The binder, a nanobody, covers a largely nonpolar patch of the bacterial sulfur reduction protein DsrE, made up of helix faces, an adjoining loop and the C-terminal strand.

Target sequence: MSNTFCVTITHCKTDGDKATLGFVVANAAQGSEKQTMVFLSSDGVYCAVPEEMVKINEGGPFAPLKDLVEKFIKAGGKIYVCTPCMKKRGITEADLIEGATPAGGAALVEWLSNGSPSVAY

Starting nanobody: QVQLVETGGGSVQAGDSLTLSCAASERIESLLIVGWYRQVPGKEREPVAALEVYSDFENYADSVEGRFTISRDNAKNTMYLRMSSLKPEDTAVYYCAALRLLPSGGYDAYWGQGTQVTVSS

Structure prediction before any mutation:
């Protein structure tokens, strides 16, 4: 059986709470020994852009987004960033945090086709 | 419904240490984030420390960093706040809190009834 997990995130600047919660859940999945992938699309692509991720700090029980993203990558989590969404926003691969990879929707479909459960933010 | 019960509060002198306990009615593993808040009468409840259950990521308020440590014992369904080098400004009612992830991707928050900590100079 597949022991994988997927979190899709479509917000960053538009909803820091969703961006933050999405990475908390992704870290929880990775910390539960599931091979976890985060797919960033639409506004969510900014979660992988250091200049923008540092601006998201929801407070309360939540850690800053930057800390969550870095921890996820260090723990072996995979981050894919929607290439057309990047192009629409003028974001290049050089703008992304090391550990995040531009990808198309085919990568998302392939991951989910292996039976991976998913949650969307 | 998650019930949280704090114990271990009391009166101490500046420089002393004190450990708070929080017993949960459900397994810690069913929770996403567990943490501690405090409230001085007439002020807003403020975050003190939080622990992401599956990633073990710890987050502390600046005012307590280096002095307080959050931890948990999954076998006892209990989390702890070890407070060292206590100051009069740490005087407050301390609340245990937990976030539980919902199937929708959102979360519920649960609070204990609080335990008083009083630090005399």
């Amino acid at each position: 059986m597949s022991n994988t997990f997927c979190v899709t995130i479509t917000h960053c600047k538009t909803d820091g709470d969703k961006a933050t919660l999405g990475f908390v859940v992704a870290n929880a999945a990775q910390g539960s020994e599931k091979q976890t992938m985060v797919f960033l699309s639409s506004d969510g692509v900014y979660c992988a852009v250091p200049e923008e991720m540092v601006k998201i700090n929801e407070g309360g029980p939540f850690a800053p987004l930057k800390d969550l993203v870095e921890k996820f990558i260090k723990a072996g989590g995979k981050i894919y960033v929607c290439t057309p969404c990047m192009k629409k926003r003028g974001i290049t691969e050089a703008d992304l945090i090391e550990g995040a990879t531009p990808a198309g929707g085919a990568a998302l479909v392939e991951w989910l086709s292996n039976g991976s459960p998913s949650v969307a933010y | 419904q998650v019930q949280l019960v704090e114990t271990g509060g009391g009166s101490v002198q500046a420089g002393d240490s004190l450990t708070l306990s929080c017993a949960a009615s459900e397994r810690i593993e069913s929770l996403l984030i567990v943490g501690w808040y405090r409230q001085v009468p007439g002020k807003e409840r403020e975050p003190v420390a939080a622990l992401e259950v599956y990633s073990d990521f710890e987050n502390y308020a600046d005012s307590v960093e280096g002095r307080f440590t959050i931890s948990r014992d999954n076998a006892k369904n209990t989390m702890y706040l070890r407070m060292s080098s206590l100051k009069p400004e740490d005087t407050a009612v301390y609340y245990c809190a937990a976030l539980r992830l919902l199937p929708s991707g959102g979360y519920d928050a649960y609070w204990g009834q609080g335990t008083q900590v009083t630090v005399s100079s």

Numbering runs sequentially along each chain, not by an antibody scheme. All structures here are computed, so every effect on binding is a prediction rather than a measurement.

## Variant 1: N59M, G105V

Binder N59 in CDR2 rests on target A63, and G105 in CDR3 makes a backbone hydrogen bond to target Y121. The double mutation ranks far below the start, which remains the incumbent. No reliable pose emerges, and neither mutation can be blamed alone.

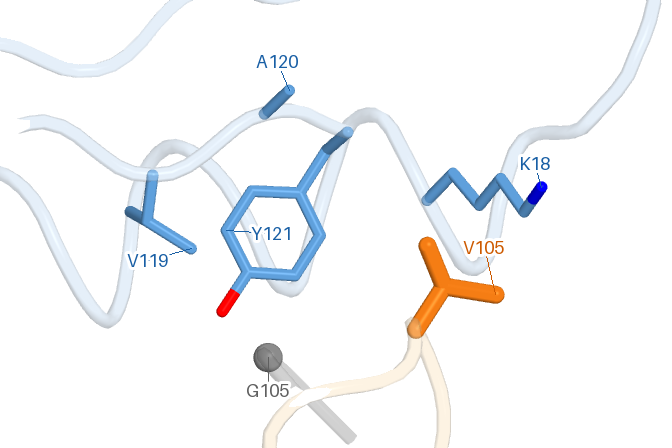
G105V overlaid on the earlier pose near target V119 and Y121, with the old residue gray, the new orange and the target blue. Here and below, any dashes link polar atoms that lie close in one sampled model; the text follows the consensus of the predictions, so the two can differ.

## Variant 2: Y107R

Y107 in CDR3 lies against target L21 and F62. With arginine, computed binding goes down sharply. The model finds no convincing pose, probably because a charged group replaces that ring poorly on a hydrophobic surface.

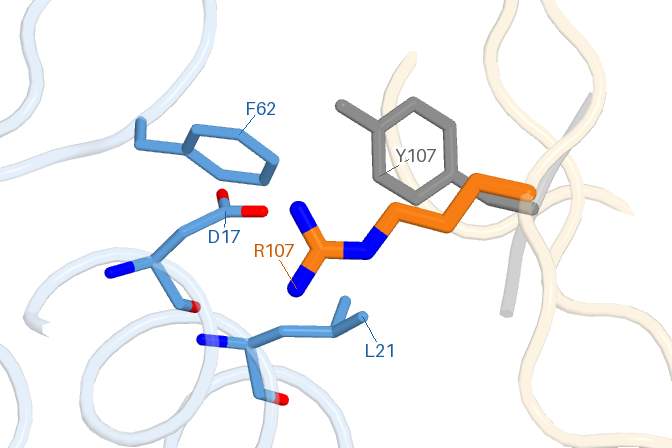
Y107R overlaid on the earlier pose, with target D17, L21 and F62.

## Variant 3: L99Y

L99 in CDR3 touches target F62. Tyrosine is predicted to be helpful, and this variant becomes the incumbent. Y99 sits against target P61, while binder N59 gains a hydrogen bond to the P61 backbone. Aromatic rings pair well with proline, which may explain the gain.

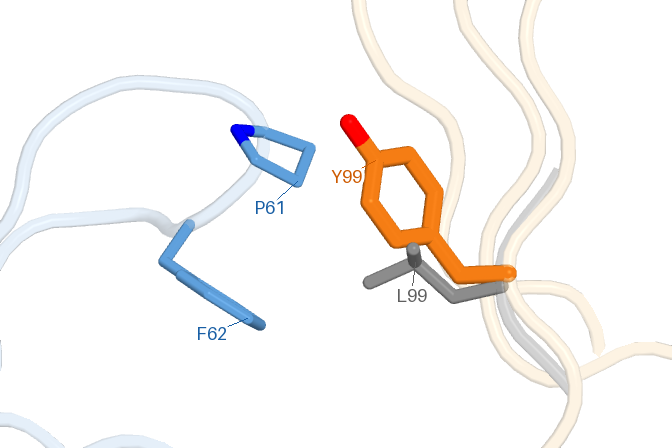
L99Y beside target P61 and F62.

## Variant 4: I33E, Y54F

I33 in CDR1 contacts target V24, P61 and F62, and Y54 in CDR2 covers target A28. This variant ranks far lower and has no dependable pose. Burying glutamate among nonpolar residues is the likelier cause, though the mutations are not separated.

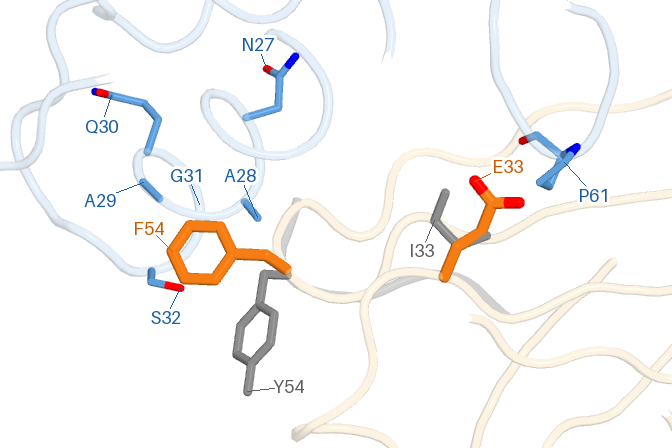
I33E and Y54F overlaid on the earlier pose, with target A28, G31, S32 and P61.

## Variant 5: E52F, G106S

E52 in CDR2 grazes target V24, N27, A63 and L68, and G106 in CDR3 just reaches target L21. The pair is predicted to be very harmful. The binder's placement becomes uncertain; either larger residue might crowd the interface.

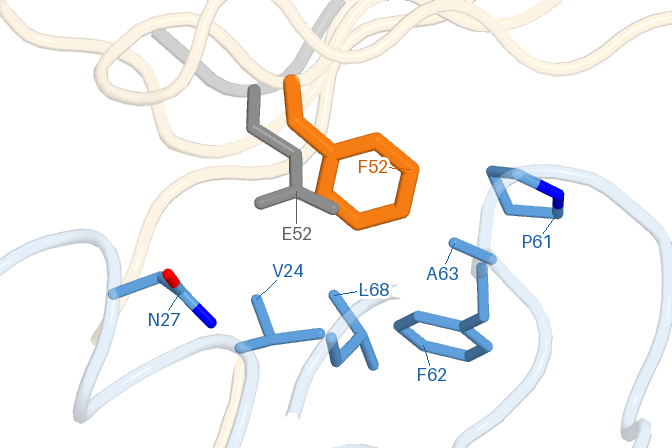
E52F among target V24, N27, A63 and L68.

## Variant 6: E29L, G105L

E29 in CDR1 has no consistent target contact, while G105 has its backbone bond to target Y121. Computed binding goes up, and both mutations enter the incumbent. L105 keeps the bond and adds packing against target V119 and Y121. L29 stays unengaged, and binder I33 loses target V24. The added packing could help, but credit cannot be divided here.

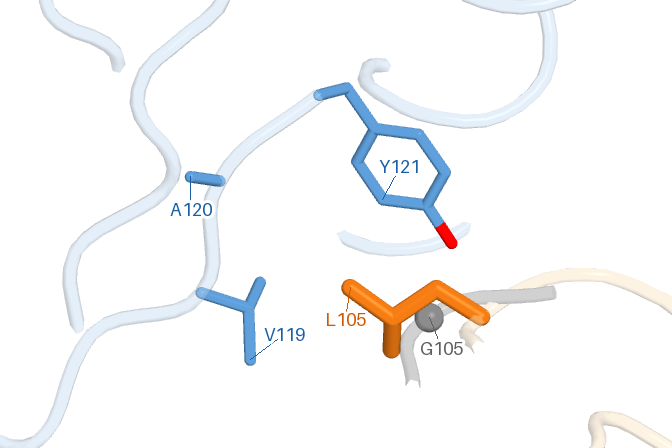
G105L beside target V119, A120 and Y121.

## Variant 7: Y54S, L105H

Binder Y54 touches target A28, and L105 lies along target V119 and Y121. The variant ranks lower. These contacts and the backbone bond all persist, so the contact pattern does not explain the drop.

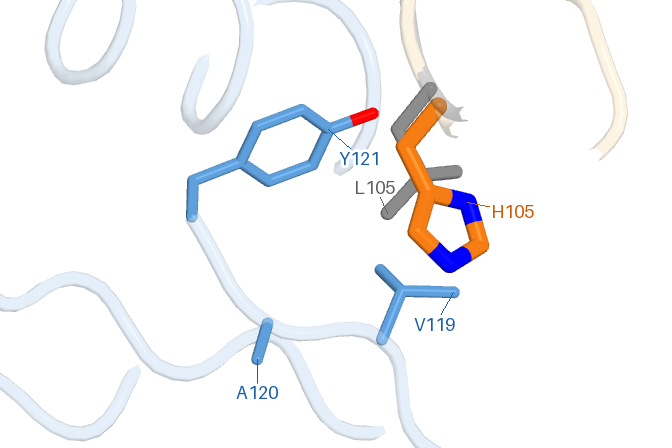
L105H beside target V119, A120 and Y121.

## Variant 8: E52D

In the incumbent, E52 leans on target V24. Shortening it is predicted to be harmful. D52 only brushes target V24 and L68, and binder F57 loses L68. Since the charge is unchanged, reach appears to matter.

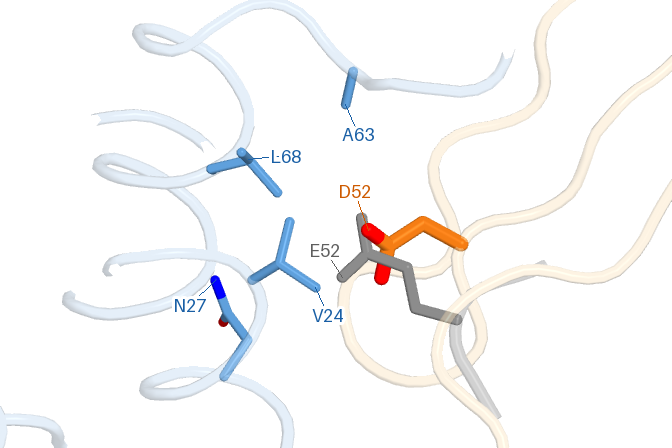
E52D with target V24, N27, A63 and L68.

## Variant 9: F57I, N59M

F57 in CDR2 spans target A63, D67, L68 and K71, while N59 touches A63 and bonds to the P61 backbone. Computed binding goes down. I57 retains only K71, M59 meets target G60 and P61 without the hydrogen bond, and binder I33 loses P61. Reduced helix coverage, the missing bond or both may be responsible.

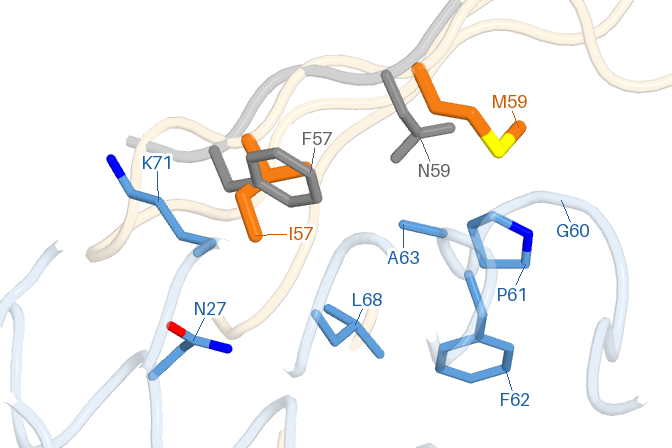
F57I and N59M with target G60, P61, A63, L68 and K71.

## Variant 10: F57L

Binder F57, against target A63, D67, L68 and K71, now changes alone. Leucine ranks higher and is carried forward. It keeps all those partners, and binder S55 gains packing on K71 and recovers a backbone hydrogen bond to it seen in the starting design. A smaller hydrophobe may let CDR2 settle closer.

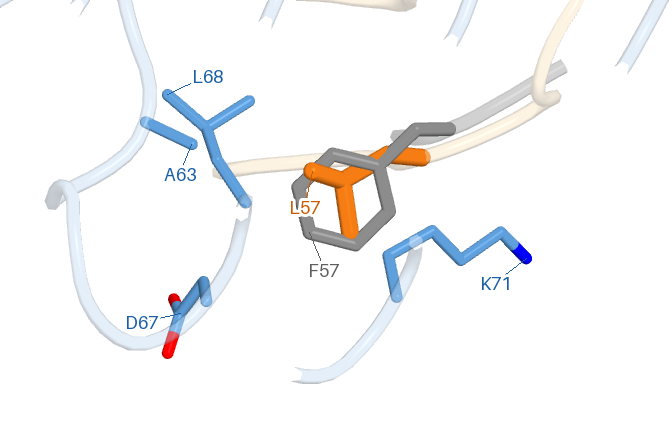
F57L with target A63, D67, L68 and K71.

## Variant 11: Y54L

Binder Y54 now covers target A28, G31 and S32. The mutation is predicted to be harmless but brings no gain, so tyrosine stays. L54 touches only A28, and packing also lapses between binder S55 and target K71 and between binder L57 and target A63. The ring seems dispensable when another hydrophobe covers A28.

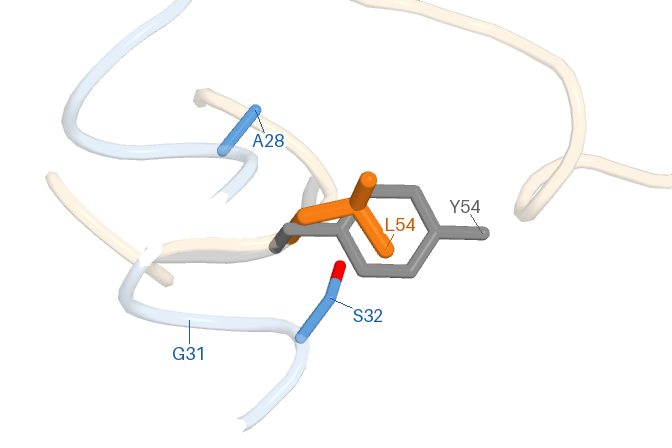
Y54L beside target A28, G31 and S32.

## Variant 12: Y107K

The ring of binder Y107 rests on target L21 and F62. Lysine lowers computed binding. K107 finds no lasting partner, and although binder P103 picks up F62, L101 loses target V25 and L105 loses both target V119 and its bond to Y121. Together with the arginine result, this suggests that the ring anchors CDR3.

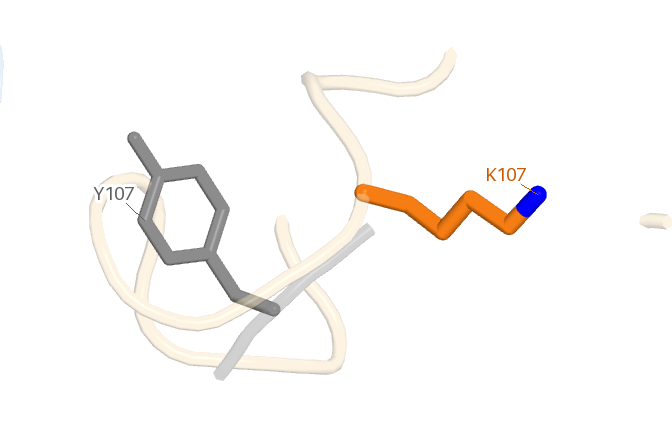
Y107K with the old binder overlaid on the new pose and no target residue near enough to draw.

## Variant 13: L32R

L32 in CDR1 sits on target V24. Arginine is predicted to be severely harmful, leaving no trustworthy pose. This nonpolar helix face probably cannot accommodate a long, charged side chain.

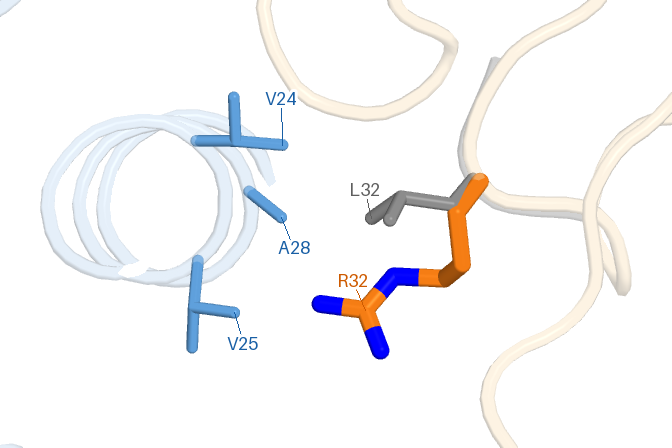
L32R overlaid on the earlier pose, with target V24, V25 and A28.

## Variant 14: L57E, N59E

Binder L57 contacts target A63, D67, L68 and K71, and N59 touches A63 and bonds to the P61 backbone. With both as glutamate, the design ranks far lower. No clear pose forms, plausibly because neighboring negative charges are costly to bury near target D67.

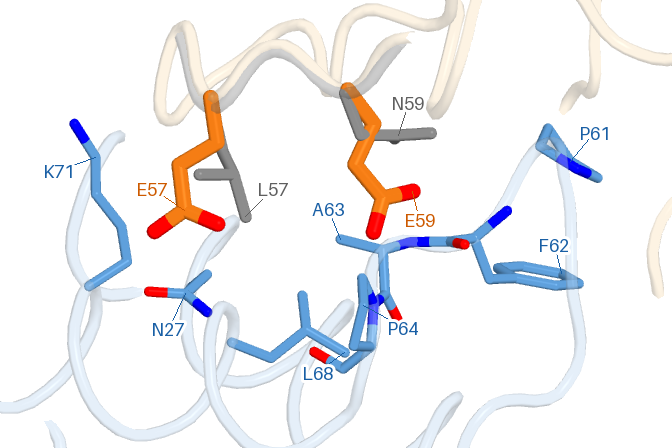
L57E and N59E overlaid on the earlier pose, with target P61, A63, L68 and K71.

## Variant 15: L105G

This reversion removes the binder side chain lying on target V119 and Y121. Computed binding is essentially unchanged, and the incumbent keeps leucine. G105 still makes the backbone bond to Y121, so the packing appears to add little. E29L may therefore have contributed in variant 6, though no contact shows how.

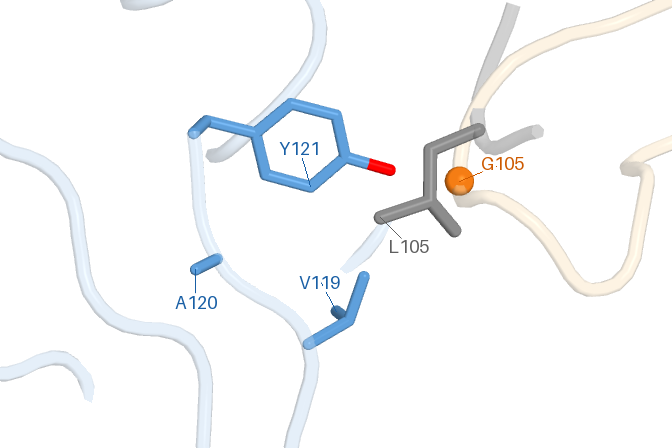
L105G beside target V119, A120 and Y121.

## Variant 16: L105E

Binder L105 again starts with packing on target V119 and Y121 and its backbone bond. Glutamate ranks lower. It forms a salt bridge with target K18 but gives up the strand contacts. Because glycine is tolerated, the lost backbone bond is a likelier cost than the lost packing.

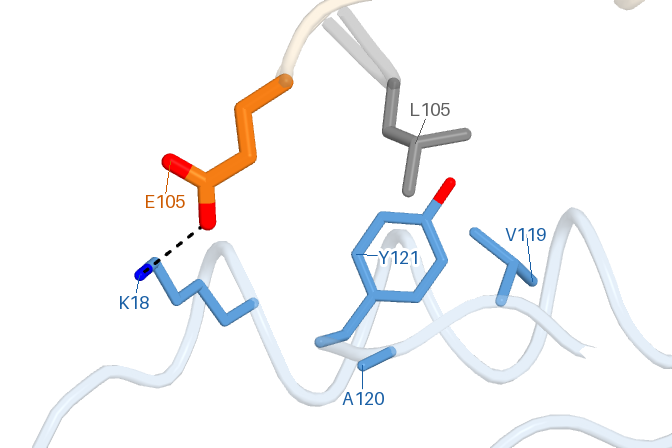
L105E with target K18, V119 and Y121.

## Variant 17: S55Q

S55 in CDR2 touches target N27 and K71, with a backbone hydrogen bond to K71. Computed binding goes down steeply. Q55 keeps these contacts, adds a hydrogen bond to N27 and reaches target G31, while binder L57 loses K71. Crowding is possible, but the contacts hardly account for so large a fall.

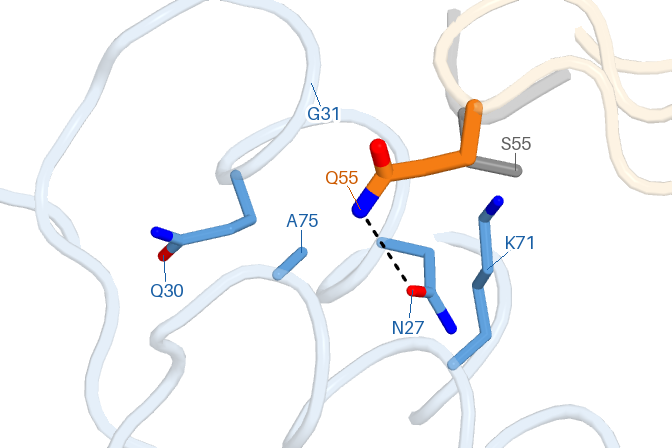
S55Q among target N27, G31 and K71.

## Variant 18: L57N

Binder L57 lies across target A63, D67, L68 and K71. The similarly sized asparagine is predicted to be harmful. It only skims A63, L68 and K71, and binder S55 loses its packing on K71. The site seems to need nonpolar character as well as a suitable size.

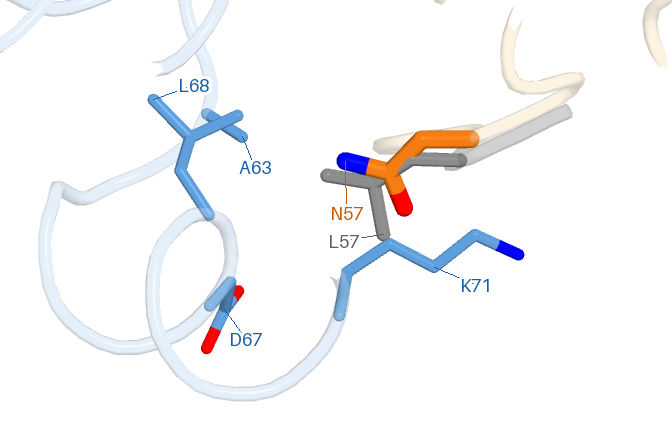
L57N with target A63, D67, L68 and K71.

## The resulting design

The best design is variant 10, carrying E29L, F57L, L99Y and G105L. It ranks far higher than the start, and its interface is modelled with confidence.

Final sequence: QVQLVETGGGSVQAGDSLTLSCAASERILSLLIVGWYRQVPGKEREPVAALEVYSDLENYADSVEGRFTISRDNAKNTMYLRMSSLKPEDTAVYYCAAYRLLPSLGYDAYWGQGTQVTVSS

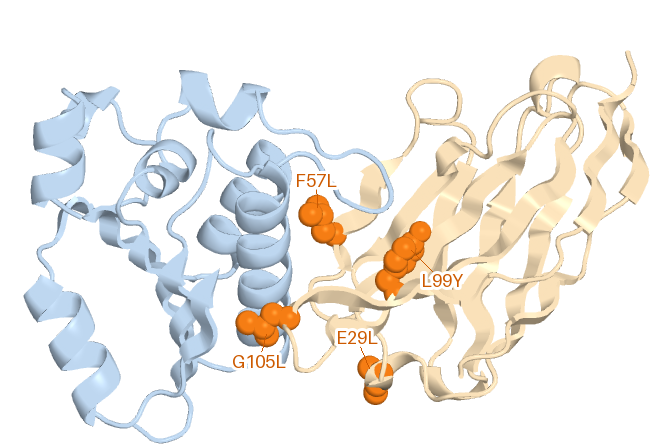
The whole final complex, with the target pale blue, the binder pale orange and the side chains changed by E29L, F57L, L99Y and G105L as orange spheres.

## What this target wants

The predictions favor nonpolar coverage of the target's helices and loop: binder L32 on V24, I33 on F62, Y107 on L21 and F62, and Y99 on P61. At binder position 57, leucine does best among the residues tried, while position 54 accepts tyrosine or leucine.

Around this core, they favor a small serine at 55, glutamate over aspartate at 52, and hydrogen bonds from binder N59 to the target P61 backbone and from position 105 to target Y121. Glycine and leucine both preserve the latter.

The main thing to avoid is new charge on the nonpolar contacts, seen alone at binder positions 32, 105 and 107 and within paired mutations at 33 and 57. An extra hydrogen bond or salt bridge does not by itself raise predicted binding when existing contacts are lost along the way.